# Minibinder mutations against a soluble inorganic pyrophosphatase

The target is a soluble inorganic pyrophosphatase from Mesangiospermae.

Target sequence: MGGPVRHQQTRLVPLVLGGRLPSLAAATWRVAPPASSSSGDETSIGQGMSEEDKTAAAEQPKRAPKLNERILSSLSRRSVAAHPWHDLEIGPGAPAVFNVVVEITKGSKVKYELDKKTGLIKVDRVLYSSVVYPHNYGFIPRTLCEDNDPMDVLVLMQEPVIPGSFLRARAIGLMPMIDQGEKDDKIIAVCADDPEYRHYNDISELSPHRLQEIKRFFEDYKKNENKEVAVDAFLPATTARDAIQYSMDLYAQYILQSLRQ

Starting binder sequence: DWEEEEEKEVKRLKKQLKKAIRRLMKNPDNAKEFYEVAKKIIRELLKFIDSNRRAKKLFEIVLAIAEMVKNGDHDKKKFREQLKKIDKI

The predicted pose of the binder on its target:
Amino acid sequence: MGGPVRHQQTRLVPLVLGGRLPSLAAATWRVAPPASSSSGDETSIGQGMSEEDKTAAAEQPKRAPKLNERILSSLSRRSVAAHPWHDLEIGPGAPAVFNVVVEITKGSKVKYELDKKTGLIKVDRVLYSSVVYPHNYGFIPRTLCEDNDPMDVLVLMQEPVIPGSFLRARAIGLMPMIDQGEKDDKIIAVCADDPEYRHYNDISELSPHRLQEIKRFFEDYKKNENKEVAVDAFLPATTARDAIQYSMDLYAQYILQSLRQ
Amino acid sequence: DWEEEEEKEVKRLKKQLKKAIRRLMKNPDNAKEFYEVAKKIIRELLKFIDSNRRAKKLFEIVLAIAEMVKNGDHDKKKFREQLKKIDKI
């Protein structure tokens, strides 16, 4: 029994920051409308009404708000649905054990990705290749890499999971990768709650065949798009944890930089 | 048990933040050093902040002081007020 017995309920509660942080979707980090507006702002705009309403309302059901006013009020709000990159904690066991938001299901030929603007998981494209994603694939919340994306992770587990799911993973290795000349390393992890996989602690414990399949997928999946990907040797879990730690540093630095006016 | 470890970590981060604030009060030129400490504190707090009120409070104080420093506000009274808030966490 290695892991924590009590998995904390990971609530999708956006990180609350001051209203001065527009970067990292600072506006989306305010989950609810400010307490001052729980009824007040919208009620004052909801306006009980014009002079014409007095004529009608004297007798009967309040007239429904005009559609345009209802729509405009909704569209003018800064509160949005939870953003899985920013509003899910990485987890107290990071960088060894952490939450992962799944973007792409094991076995998928569809490349889903996080839409950084909305926080939704969108379809990027259907792969040209005849291969499919060999394992569930996603990102680690509240991390930042030098390419301005969250840290990517491939999660080994028995079953496919739907895009937008999140799960608890343990890092077992790092796959260094150059994608069109840019560093794009991937974390290799196992699902910590999968009884078949939760026992792996390092990538050296996987069969070489499994590693070769992962390597071949990433080298090949863009070939029909005339894009080049080079995958280096897999590195151990200690290196993976260091990479995750660094991505947490960059995320914290980004928060501090966002405090500038 | 994560709850006990989180309590220990909050205590450790409180000490680090208080030390960094006191160094700022002595010499505003320690702002660069403060930013490095603040970054590390933020990094650790983000691991468990969503479910830990003490971590949230400490995080808010770190950001408040970092914003003061960025704006050139080195009012010692404000720093002392923040030190008192940290003690209550």

All structures and outcomes here are computed predictions, untested by experiment.

## S51R

In the starting binder, the first baseline, loop residue S51 only grazes target E89. The predicted interface with S51R is better, and this mutant becomes the baseline. Arginine forms a salt bridge with E89, which probably outweighs the loss of backbone hydrogen bonds nearby.

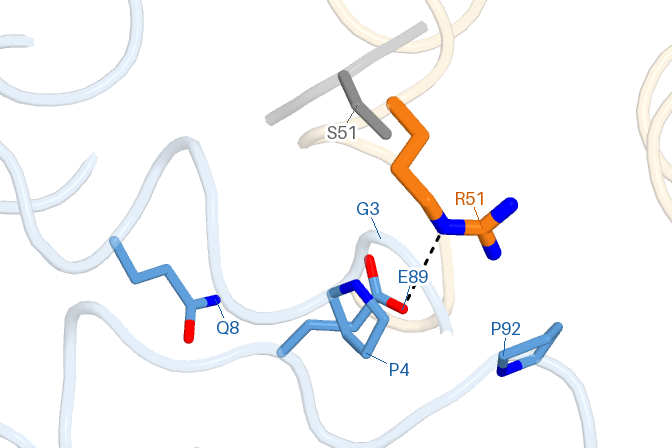
S51R near target E89 and P92, with the old side chain gray, the new one orange and target residues blue. Each close-up shows one of several predicted models, with close polar atoms joined by dashes; a bond that most other predictions lack is treated as absent in the text.

## K70F

Binder K70, on helix 3, hydrogen-bonds to the backbone of target Q257 and L259 and touches L259 and Q261. With K70F, predicted binding appears unaffected, so the baseline stays. In a shifted pose, the ring meets target L256, L259 and R260, perhaps trading hydrogen bonds for equally useful packing.

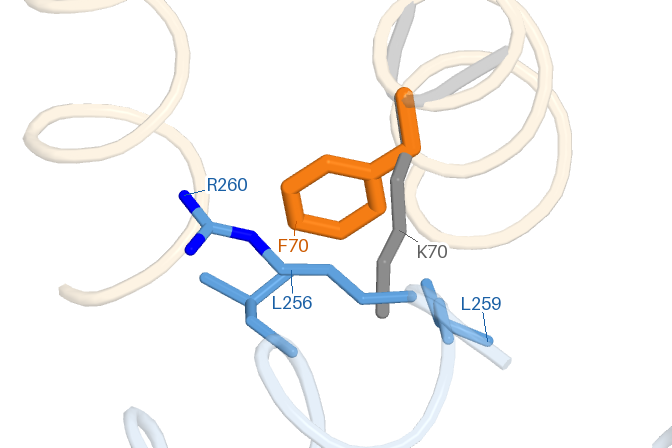
K70F beside target L256, L259 and R260.

## K39V

On helix 2, binder K39 lies against target A252 and Q253. K39V is predicted to reduce binding and is dropped. Valine touches target D249 and Q253 but misses A252, and the binder shifts, parting its A38 from target L256. The lost nonpolar contact may explain the decline.

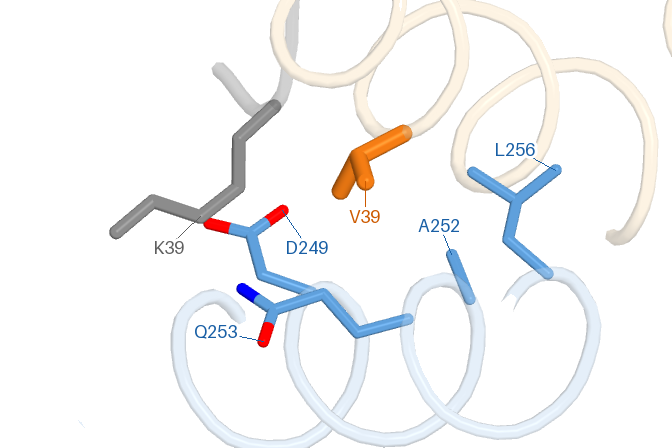
K39V with target D249, A252, Q253 and L256.

## I49M+K56F+A66V+K70F

Binder loop residue I49 skims target R142. On helix 3, K56 has no steady partner, A66 brushes target L256 and L259, and K70 hydrogen-bonds to the target backbone. Here the combination raises predicted binding and becomes the baseline.

F56 reaches target V16, V66 and F70 both settle against target L256 and L259, and M49 remains peripheral. The pose shifts, bringing binder Y35 against target L256 and into a hydrogen bond with Q257. Broader hydrophobic burial is a plausible cause, but no single mutation can be credited, and K70F alone was neutral.

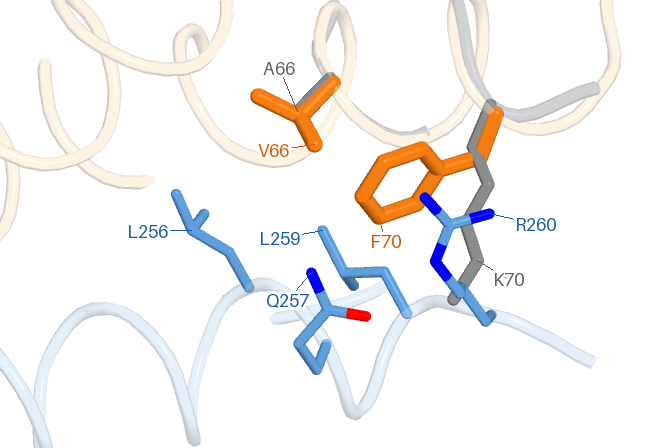
K70F and A66V with target L256, Q257, L259 and R260.

## L46K+M49W+F59Y+N71H

Binder L46, on helix 2, rests against target Y251 and R142, hydrogen-bonding to the latter through its backbone. M49, F59 and N71 lightly touch target R142, I255 and Q261, respectively. The predicted interface for this mutant is far worse, and it is discarded. No reliable pose emerges. Burying lysine beside R142 could be costly, although the other mutations may contribute.

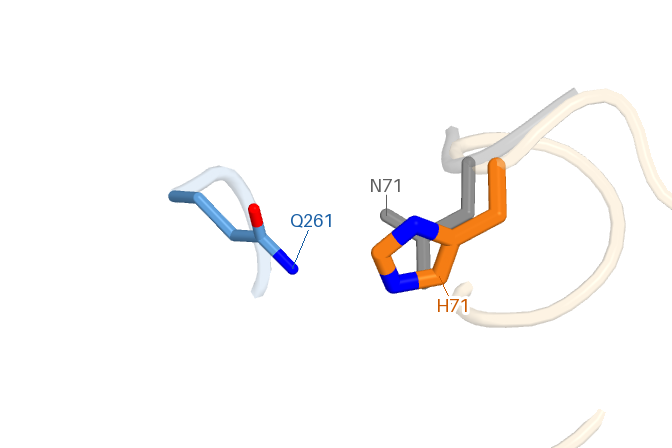
N71H near target Q261, overlaid on the baseline pose.

## K39T

Binder K39 now contacts target A252, Q253 and L256. With K39T, modelled binding appears unchanged, and lysine stays. Threonine shifts the pose but keeps A252 and Q253. The similarly sized valine lost A252, so that contact may matter more than length, though the two were tested on different baselines.

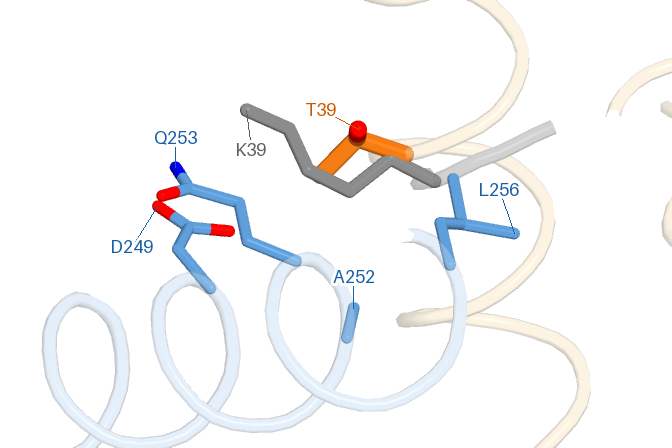
K39T with target D249, A252, Q253 and L256.

## E3L+E9D+M49H+K85H

Binder E3 and E9 on helix 1 and K85 on helix 4 lack steady target contacts, while M49 grazes target R142. These mutations are predicted to do little to binding and are not kept. Despite a shifted pose, all four positions stay marginal or unengaged, which probably explains their tolerance.

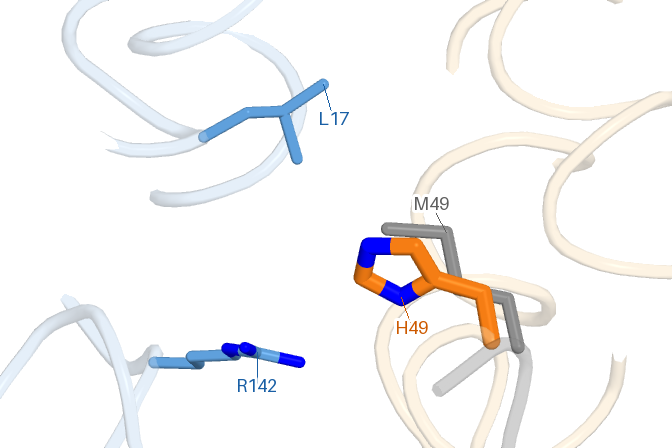
M49H near target L17 and R142.

## L46E

This mutation replaces only the binder leucine that sits against target R142 and Y251. Here L46E sharply lowers predicted binding and is rejected. The mutant has no dependable pose, although glutamate could in principle pair with R142. Together with the L46K-containing mutant, this suggests that the site needs nonpolar packing and accommodates either charge poorly.

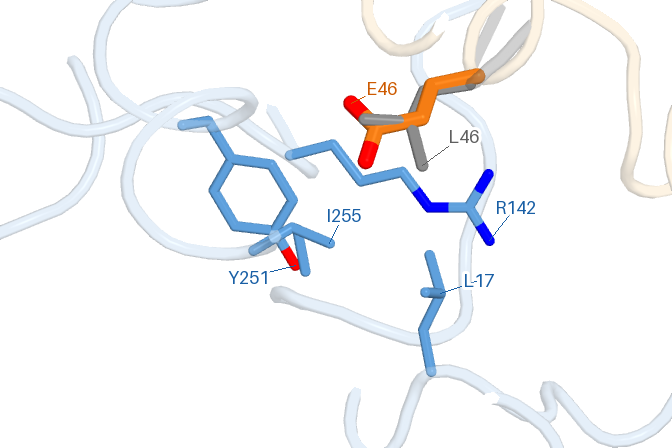
L46E overlaid on the baseline pose, with target L17, R142, Y251 and I255.

## W2S+E5Q+D50H+F56L

Binder W2 and E5 have no steady partners. Loop residue D50 forms a salt bridge with target R142 but lies near the like-charged E89, and F56 covers target V16. The predicted interface is worse than the baseline's, so the set is dropped.

H50 hydrogen-bonds with target D87 and E89, but the pose shifts, the salt bridges of binder D50 and R51 vanish, and L56 misses V16. Those losses may add up, but their shares cannot be separated.

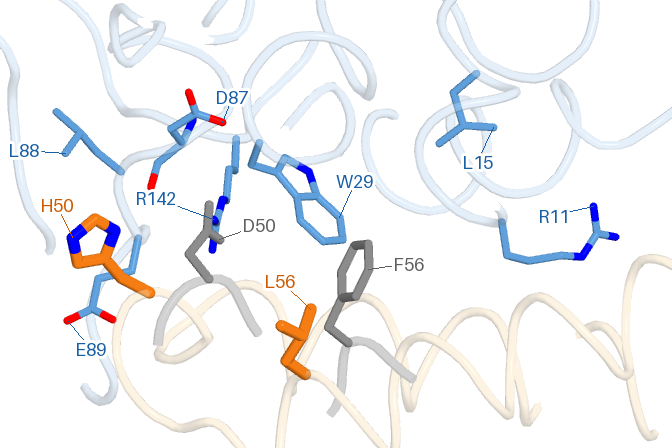
D50H and F56L, with target residues including D87, E89 and R142.

## E3R+K8R+K15N+D50R

Binder E3, K8 and K15 make no lasting target contact, while D50 pairs with target R142. With these mutations, predicted binding appears unaffected, and the baseline holds. In a shifted pose, R50 takes over the salt bridge to target E89 from binder R51, and the binder backbone gains hydrogen bonds to target I90 and R142. Gains and losses seem to cancel.

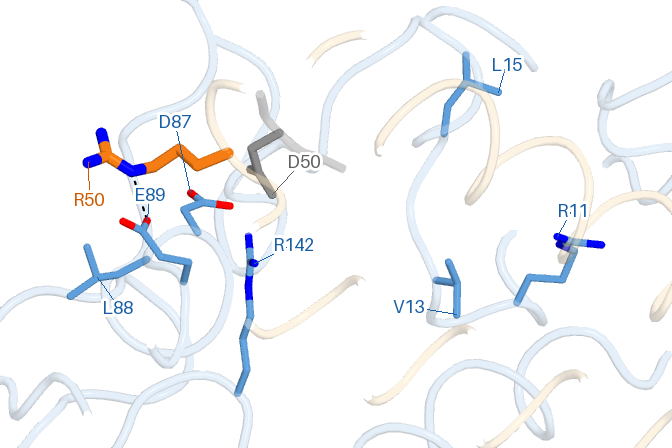
D50R with target residues including E89 and R142.

## E9R

Binder E9 has no regular partner on the target. E9R is predicted to leave binding about the same and is not adopted. The pose shifts, and arginine touches target P92 and hydrogen-bonds to its backbone. Such a peripheral bond may gain little over hydration.

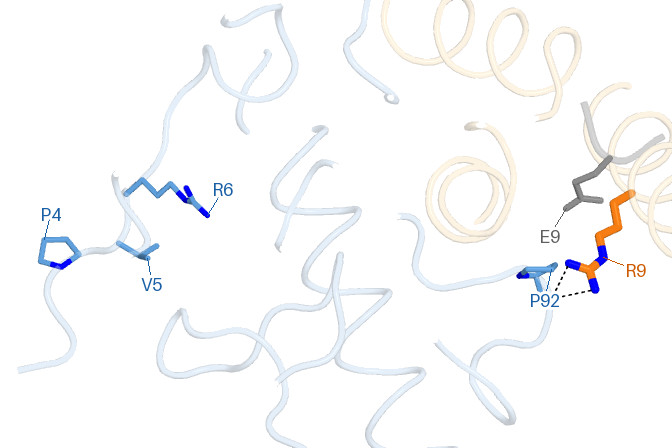
E9R near target P4, V5, R6 and P92.

## F59L

Binder F59, on helix 3, makes only glancing contact with target I255. Here F59L greatly lowers predicted binding, and phenylalanine stays. Leucine has no steady target contact, and as the pose shifts, binder Y35 loses target L256 and Q257. The small direct contact hardly explains so large an effect; the ring may instead support the binder's helix packing.

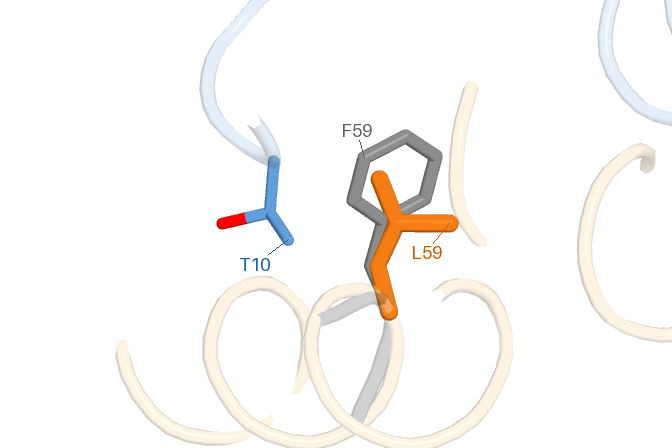
F59L near target T10.

## K15Q

Binder K15, on helix 1, does not engage the target. The predicted interface for K15Q is about equal to the baseline's, which is retained. The pose shifts and binder W2 meets target G93, but glutamine is also unengaged, consistent with a tolerant position.

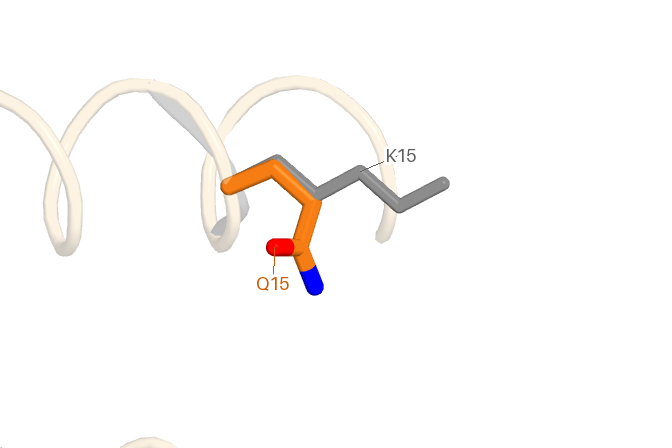
K15Q, with no target residue close enough to draw.

## F70L

Binder F70 lies across target L256, L259 and R260. With F70L, predicted binding appears diminished, and the mutation is dropped. Leucine keeps L259 and R260 but misses L256. In the shifted pose, binder I42 also loses L256, and Y35 loses its hydrogen bond to target Q257. On this baseline, the larger ring seems to hold that cluster together.

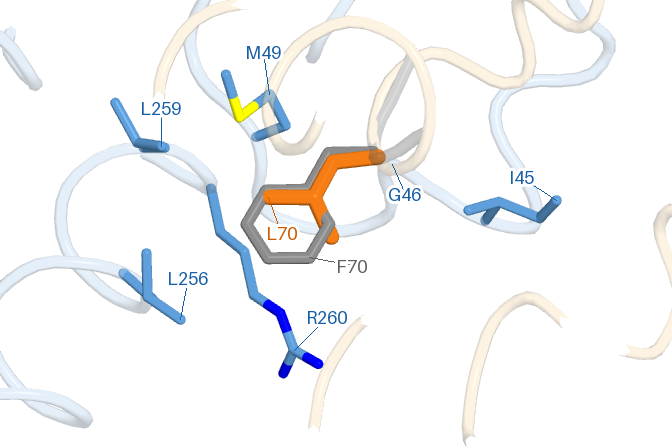
F70L with target residues including L256, L259 and R260.

## E3T+E7S+E9F+N71L

Binder E3, E7 and E9 lack steady partners, and N71 brushes target Q261. The set is predicted to reduce binding and is not kept. None of the new residues engages the target steadily, the pose shifts, and binder K47 loses target I90. The contacts offer no clear explanation.

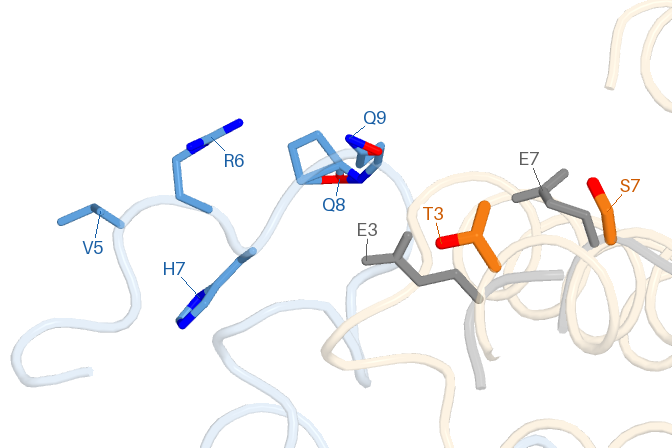
E3T and E7S near target residues V5 through Q9.

## What the target asks of a binder

The best predicted design carries I49M+S51R+K56F+A66V+K70F.

Final binder sequence: DWEEEEEKEVKRLKKQLKKAIRRLMKNPDNAKEFYEVAKKIIRELLKFMDRNRRAFKLFEIVLAIVEMVFNGDHDKKKFREQLKKIDKI

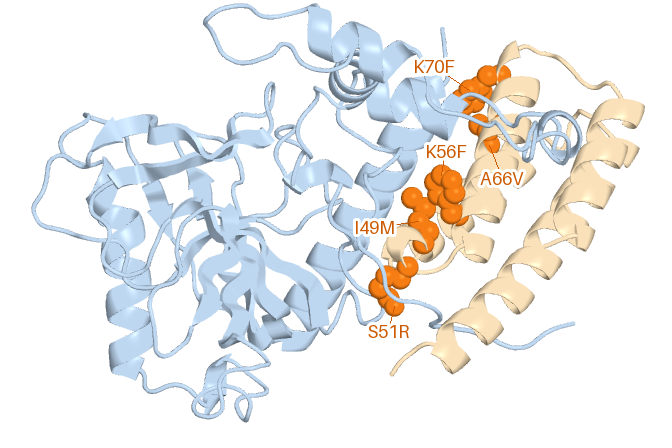
The final complex, with the target pale blue, the binder pale orange and mutated side chains as orange spheres.

The predictions favor hydrophobic coverage of the target helix bearing Y251, A252, L256 and L259. Binder Y35, I42, L46, L63, V66 and F70 supply it, with Y35 also hydrogen-bonding to target Q257 and F56 extending the coverage to target V16. Binder position 39 accepts lysine or threonine, both touching target A252.

Polar contacts complete the modelled interface: binder R43 pairs with target D249, D50 with R142 and R51 with E89, while binder K47 hydrogen-bonds to the backbone of target G91 and A94. Binder positions 15 and 49 appear tolerant.

The predictions disfavor charge at binder position 46, valine at 39, and leucine in place of phenylalanine at 59 or 70.